The starting design was a 64-residue minibinder, with two helices joined by a short loop, set against an AbiV family abortive infection protein from Burkholderiaceae. All structures and binding effects were computational predictions, with no experimental measurement behind them.

Target sequence: MQQATRPWFEKLRAIDRAFLDAIGLMNATPEHFGEPLMLVNAHAAFRAAAELALQTRTCEAYPLLRRCLEGALYAVHFHRKPELFEVWARRGEGLKQRRAVRNAFQTRDLLTGVRALNQAIGARAEHLYELSIDMGAHPNETGIFGRLELAKREDGRLELRTKYLNDDLLPVIATLKTAAQTGVCTLECFWLICRERFAIMGLQNTIEELKTGL

Starting binder sequence: SALDKEFDKLVEEFRAVMEKLPKAMVEGNGDFDKEKEYLKQLRKLAAQILEVMAKMEKAEKEKQ

A model of the two together, with the target as the first chain:
């Protein structure tokens, strides 16, 4: 286990350092509060997902990868429509405010916003978002059926039982790779809304290097 | 029962695709086409499983 996952652990650490550099950059001279707030939130979700994936808790990692991506999607949306930060901030005030957020922050519109800035990054974000839903965003049939195992009883009948997953590294490696892809895609979204600063700090080049093998 | 057999068949098909998905994810290098196809199959199979489960629930309710 540890030998096969070591390169991915090192990759995830490098991505984590890039997140920290991006946070420091965006917090130093924020033009808007929403974007740095979402970056900090996305980074926390990334770390939690990476930790769960390294502990072989793959199904639990995907909801956090979704949250990581959502942070990036919301940040791009705030950048393109700054007035929407107030709409989002008021979401807890009542049913009218929650409906306003639901209407203004539909996933399709968020992803369209990223594609408008960069088609390739937006396409990757969309795929990773859908993957995170399918692979375990909820205790859904995909996550449940993926953990089931058929066993034959001595009387020839079949039974379903919880599969113990520690014997197969391939799903763990796939999840670690997805975590890396998600982290880099998230950083790319923040690069799109902060291009000049990322370039000056060399973070654009770091992100491109991190994409190797992804 | 016939519904039980259909359920078991669909679960086996779902599991077979689930076993292929991690390899596609690991082997892709900037190319998501193969894992996208498997996810499409999984969503279709999941919908079919839920349909059978609804029929099984209805059949159980009609016994009462």
């Amino acid at each position: 286990m540890q030998q096969a996952t070591r390169p991915w652990f090192e990759k995830l650490r490098a991505i984590d350092r890039a997140f920290l550099d991006a946070i420091g950059l965006m917090n130093a001279t924020p033009e808007h509060f929403g974007e740095p707030l979402m970056l900090v939130n996305a980074h926390a979700a990334f770390r939690a997902a990476a930790e769960l994936a390294l502990q072989t808790r793959t199904c639990e990692a995907y909801p956090l990868l979704r949250r990581c991506l959502e942070g990036a999607l919301y940040a791009v949306h705030f950048h393109r429509k700054p007035e929407l930060f107030e709409v989002w901030a008021r979401r807890g005030e009542g049913l009218k405010q929650r409906r306003a957020v639901r209407n203004a922050f539909q996933t399709r519109d968020l992803l369209t916003g990223v594609r408008a800035l960069n088609q390739a990054i937006g396409a990757r974000a969309e795929h990773l978002y859908e993957l995170s839903i399918d692979m375990g965003a909820h205790p859904n049939e995909t996550g449940i059926f993926g953990r089931l195992e058929l066993a034959k009883r001595e009387d020839g009948r079949l039974e379903l039982r919880t599969k113990y997953l520690n014997d197969d590294l391939l799903p763990v490696i796939a999840t670690l790779k997805t975590a890396a892809q998600t982290g880099v895609c998230t950083l790319e979204c923040f690069w799109l809304i902060c291009r000049e600063r990322f370039a000056i700090m060399g973070l654009q080049n770091t992100i491109e290097e991190l994409k190797t093998g992804l | 029962s016939a519904l039980d057999k259909e359920f078991d068949k669909l679960v086996e098909e779902f599991r077979a695709v689930m076993e292929k998905l991690p390899k596609a994810m690991v082997e892709g290098n900037g190319d998501f086409d193969k894992e996208k196809e498997y996810l499409k199959q999984l969503r279709k199979l999941a919908a079919q499983i839920l349909e059978v489960m609804a029929k099984m629930e209805k059949a159980e309710k009609e016994k009462q």

On the binder's first helix, F14 rested on target T142 and F145, while L21, P22, K23, M25 and V26 covered a largely nonpolar patch formed by target L131, M135, L170, P171, I173 and A174. Backbone groups around the loop hydrogen-bonded to target K177 and L214, and binder F32 lay against target R124, H127 and Q181. From the second helix, E35 and K36 met target H127, R43 formed a salt bridge with target D134, and I49 touched target F145. Each candidate was made from the best design so far, called the template, and compared with it.

V26G with N29V left the binder's predicted hold on the target much looser. Binder V26 had packed against target L170, I173 and A174, whereas loop residue N29 had only grazed the target. No reliable pose emerged. Glycine removes the nonpolar side chain and tends to destabilize helices, a plausible cause, although the edits were not separated.

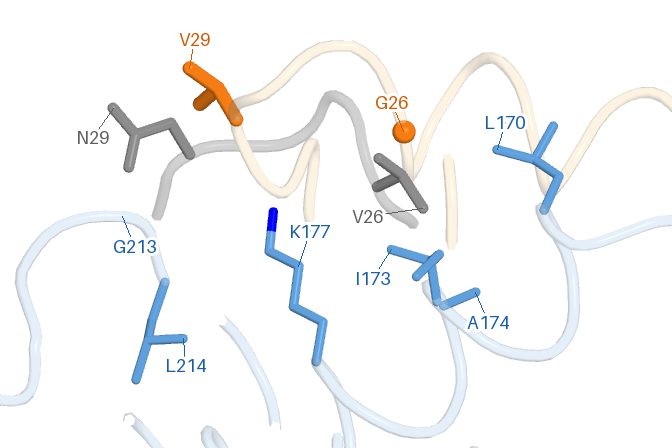
V26G and N29V laid onto the earlier design's pose near target L170, I173, A174 and K177, with old side chains gray, new ones orange and target residues blue. These views use one predicted model apiece and draw its polar contacts as dashes; the text counts only contacts that most of the models share.

For the F32L and K36Y candidate, computed affinity declined. In the loop, L32 kept contact with target H127 and picked up L128, but lost R124 and Q181. Y36 lay on target H127, as the lysine had. New contacts appeared along the second helix, but the hydrogen bonds from binder G30 to target L214 and from binder E35 to target H127 disappeared, suggesting a less well seated loop.

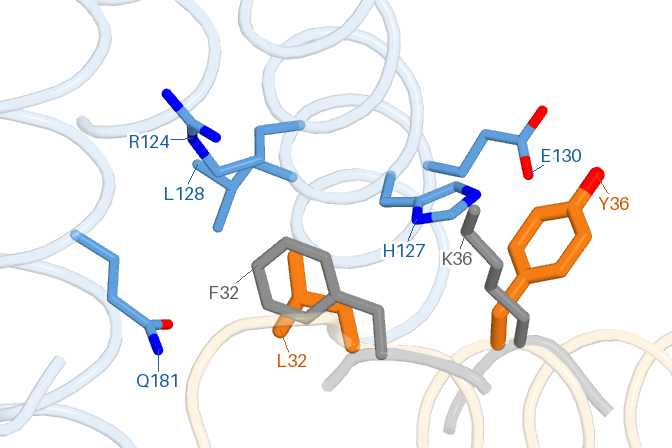
F32L and K36Y beside target R124, H127, L128, E130 and Q181.

The F14L and K36L candidate had far weaker predicted binding than the template. It could not be placed with confidence, so its contacts were unknown. Replacing the ring that had rested on target T142 and F145 may have cost packing, but the change beside target H127 could also have contributed.

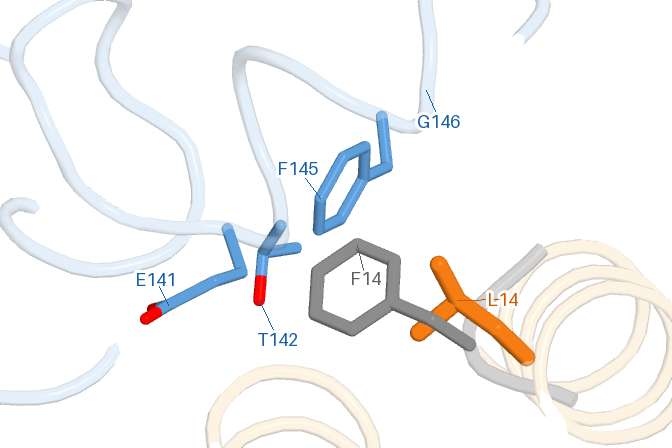
F14L beside target E141, T142, F145 and G146.

F32L alone was predicted to bind less strongly, and it gave no dependable pose. This isolated the loop edit as unfavorable. Leucine is hydrophobic too, so the broad, flat ring of phenylalanine was probably what suited the span between target R124, H127 and Q181.

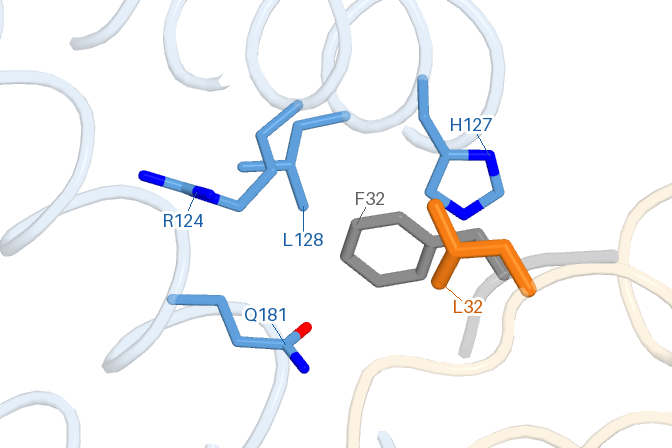
F32L among target R124, H127, L128 and Q181.

M25A with R43N seemed to diminish affinity in the prediction. Alanine shortened the side chain that had packed on target L131 and A174, and asparagine removed the charge that had paired with target D134. The pose was uncertain, and either loss could have been responsible.

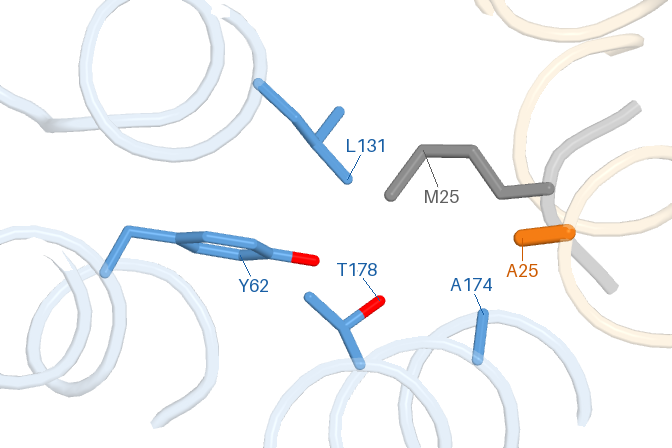
M25A near target Y62, L131, A174 and T178.

Under M25W, the modelled interaction was strongly disfavored. No credible pose was found. The space by target L131 and A174 presumably accommodated a slender, flexible methionine better than a rigid double ring.

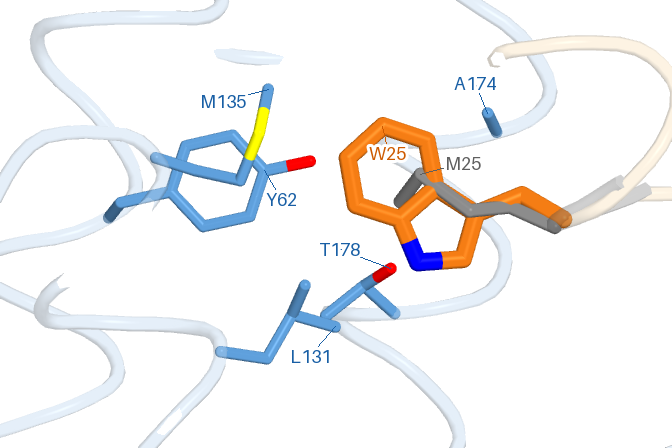
M25W near target Y62, L131, M135, A174 and T178.

E12D with E27R left the predicted hold about as it was. Both sites lay on the first helix: position 12 had no stable target contact, and position 27 merely brushed target K177 before and after. Even a charge reversal was thus tolerated at the rim, and the template was kept.

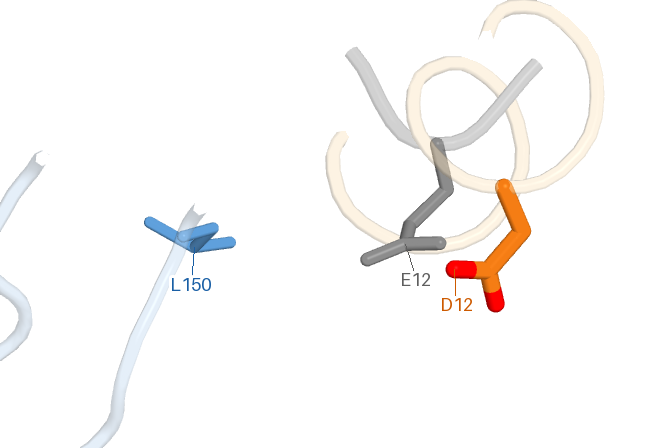
E12D with target L150.

For K36E, computed affinity held steady. The glutamate still packed on target H127 and added a hydrogen bond to it. That bond brought no evident benefit, perhaps because water competes for exposed polar groups, and the edit was not retained.

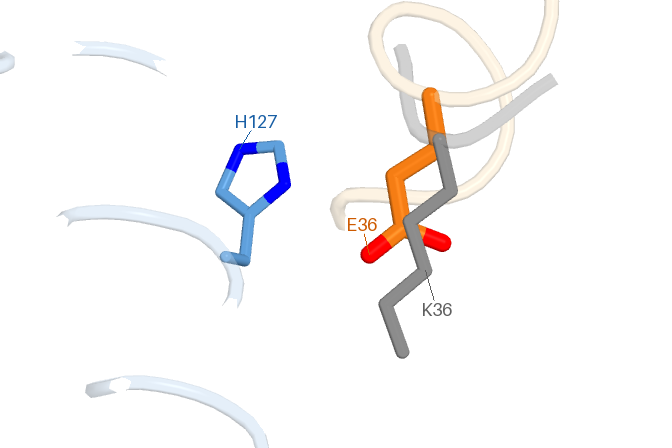
K36E beside target H127.

Predicted binding of the E27D and K36W candidate was weaker than that of the template. D27 remained marginal to target K177, while W36 spread over target E126, H127 and E130 and hydrogen-bonded to the histidine. The added contacts did not explain the decline, although a bulky ring may have been a poor match for this polar surface.

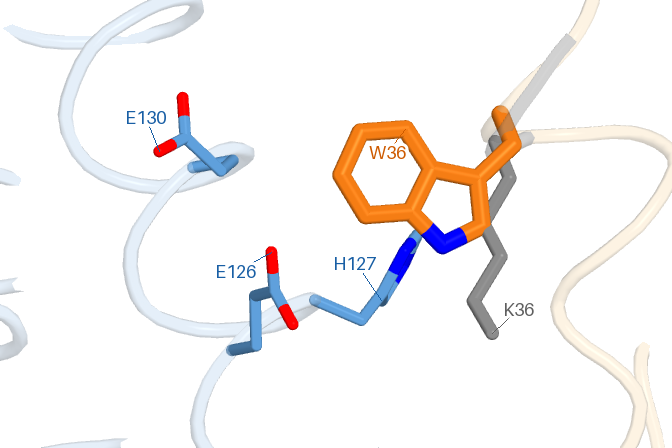
K36W against target E126, H127 and E130.

The E35R and A46T candidate was expected to bind less strongly. R35 still touched target H127 but lost the glutamate's hydrogen bond, and position 46 moved from target E141 to F145. Binder N29 gained a hydrogen bond to target K177 as the M25 backbone lost one. The missing bond to the histidine may have mattered, as may threonine's weaker preference for helices.

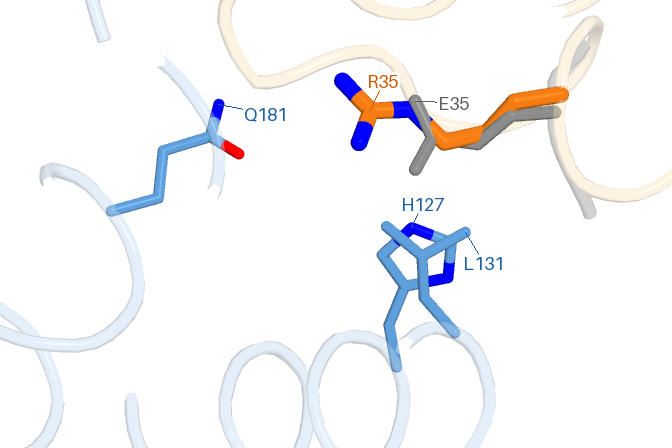
E35R near target H127, L131 and Q181.

P22L with M25F appeared to reduce modelled affinity sharply. Binder P22 had sat on target L170 and P171, close to the site occupied by M25, and the candidate had no trustworthy pose. Crowding by a ring at position 25 would agree with the tryptophan result, although P22L was not tested alone.

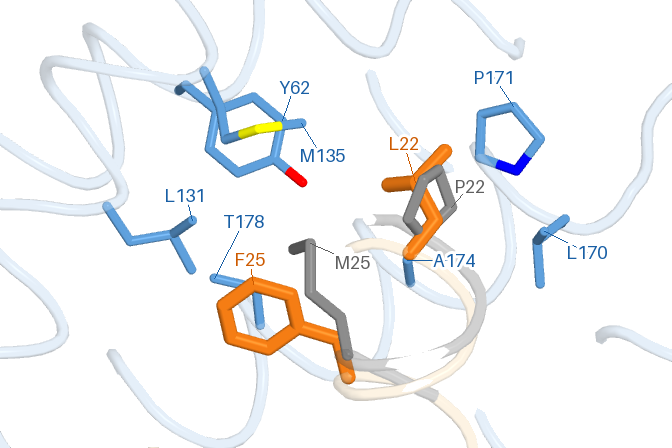
M25F and P22L near target Y62, L131, M135, L170, P171 and A174.

Under E12D with L50N, the predicted interaction was essentially unaffected. D12 again stayed clear of the target, and N50 gave up a glancing contact with target E141. The pose shifted, bringing binder F7 onto target R147 and binder V11 onto target L148, without net benefit. Neither edit was kept.

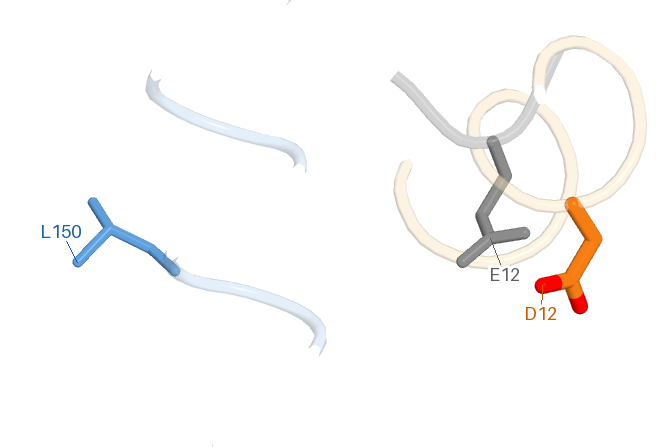
E12D shown with target L150.

P22R with L42Q made the predicted hold tighter, and this candidate became the template. R22 preserved the packing on target L170 and P171, extended it to A174, and formed a salt bridge with target E141. Arginine can serve both roles, having a nonpolar stem and a charged tip. Q42 lightly touched target D134 and H138, where leucine had made no lasting contact. A like-charge approach between binder R15 and target K163 vanished, as did binder L21's packing on target M135. The gain could not be assigned to either edit alone.

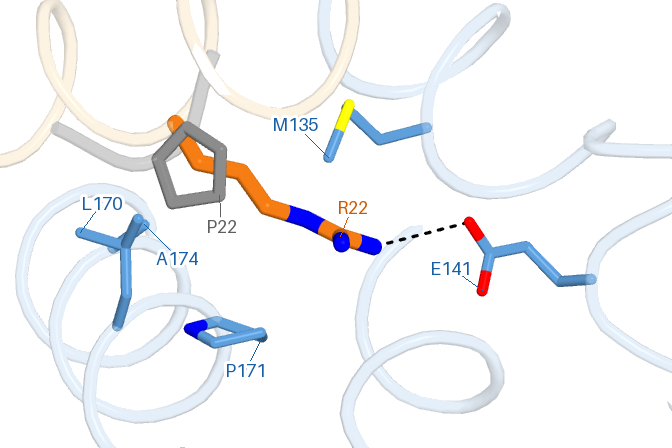
P22R near target M135, E141, L170, P171 and A174.

For the F14W and E35Q candidate, computed affinity improved, and both edits were carried forward. W14 packed on target F145, as phenylalanine had, but offered a larger aromatic face. Q35 kept the hydrogen bond to target H127 while losing its packing there, suggesting that the bond needed no negative charge. Binder N29 replaced the M25 backbone as a partner of target K177 and settled against target G213 and L214. A similar rearrangement had accompanied E35R and A46T, so it was unlikely to explain the gain by itself.

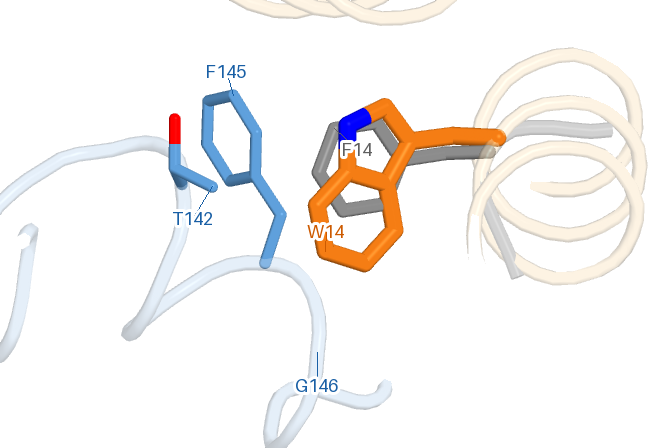
F14W beside target T142, F145 and G146, with the old binder laid onto the new pose.

The L39M candidate showed stronger predicted binding than the template and replaced it. On the second helix, leucine had contacted target E130, L131 and D134; methionine kept E130 and L131 and reached H127 instead of D134. Packing also returned between binder L21 and target M135, and between binder Q35 and target H127. The gain belonged to this single edit, probably because an unbranched, flexible chain fitted the target helix more closely.

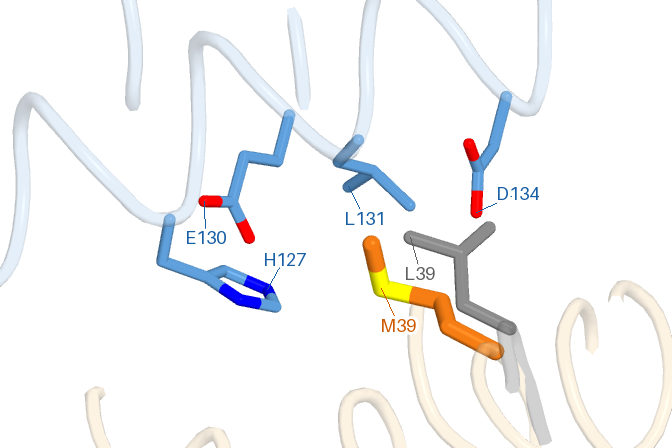
L39M against target H127, E130, L131 and D134.

The R22A and R43T candidate was predicted to bind less tightly. A22 retained target L170 but lost P171, and T43 scarcely reached target D134, ending the salt bridge. The pose moved, costing binder W14 its packing on target F145 and binder Q42 a hydrogen bond it had by then formed with target D134. Both edits that removed R43 had accompanied declines, consistent with a useful salt bridge, although neither was isolated.

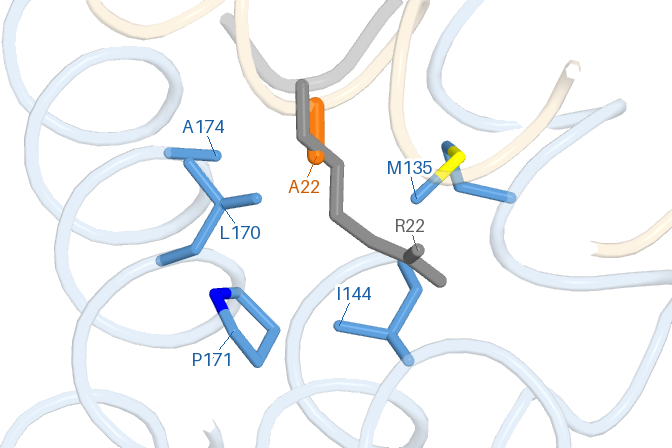
R22A near target M135, I144, L170, P171 and A174.

D8N with A46M seemed to leave computed affinity intact. N8 lost the aspartate's salt bridge with target K152, M46 packed on target F145 as alanine had, and binder R15 gained a hydrogen bond to that residue's backbone. Either the changes offset each other or each mattered little, and the template stood.

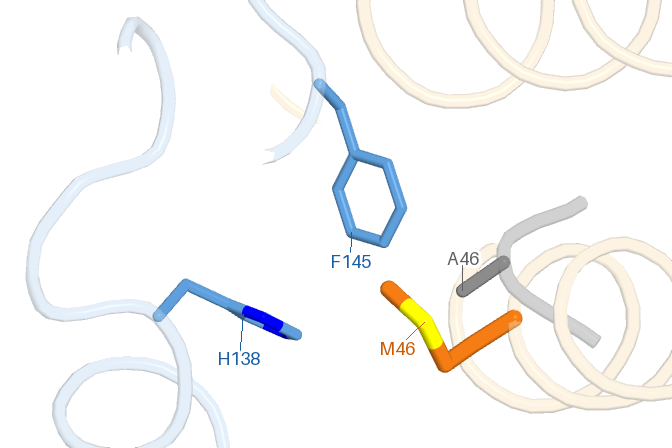
A46M beside target H138 and F145.

Under D4E with K40A, the modelled interaction was largely unchanged. The longer E4 reached target L158, while position 40 had no persistent target contact in either form. The extra peripheral contact apparently added little, and neither edit was adopted.

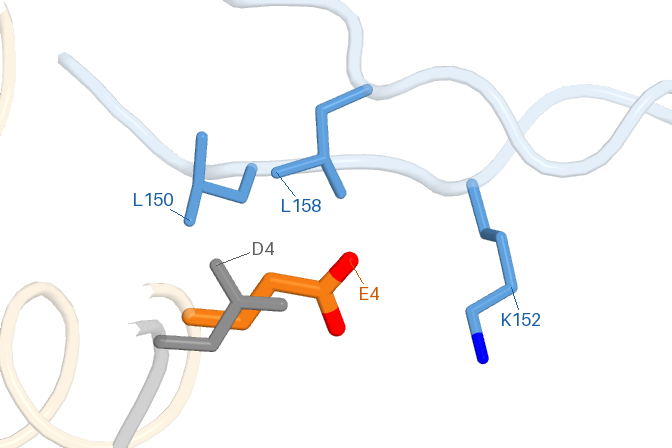
D4E near target L150, K152 and L158.

The best design overall was therefore the L39M candidate, which carried F14W, P22R, E35Q, L39M and L42Q. Its predicted binding was far stronger than that of the starting design, and its interface was modelled with confidence.

Final binder sequence: SALDKEFDKLVEEWRAVMEKLRKAMVEGNGDFDKQKEYMKQQRKLAAQILEVMAKMEKAEKEKQ

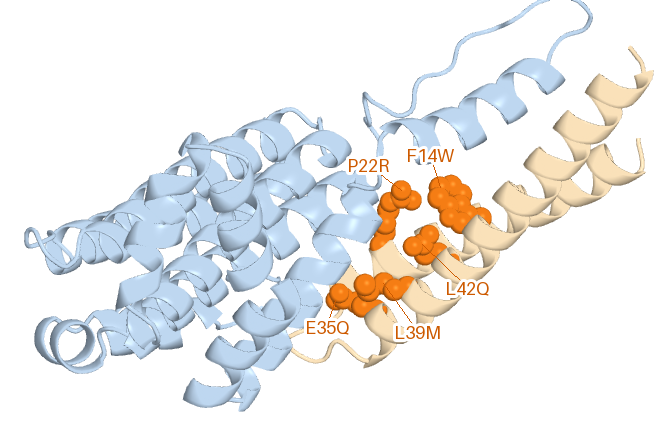
The final complex, with the target pale blue, the binder pale orange and side chains that differ from the start as orange spheres.

Taken together, the predictions favored a closely fitted nonpolar core: binder M25 against target Y62, L131, M135 and A174, binder V26 against target L170, I173 and A174, and a flexible methionine at binder position 39 against target H127, E130 and L131. Aromatic side chains were preferred at binder position 32, by target R124 and H127, and at position 14, on target F145. Around these, the favored design placed the long stem of R22 over target L170 and P171, a hydrogen-bonding Q35 at target H127, and Q42 and R43 at target D134, with its loop bonded to target K177 and L214. The clearest changes to avoid were tryptophan at binder position 25 and leucine at position 32. On evidence from paired edits only, the predictions also argued against shrinking binder residues 14, 22, 25, 26 or 43, arginine at position 35, and bulky hydrophobic residues at position 36. The edits tried at peripheral binder positions 4, 12, 40 and 50 made little predicted difference.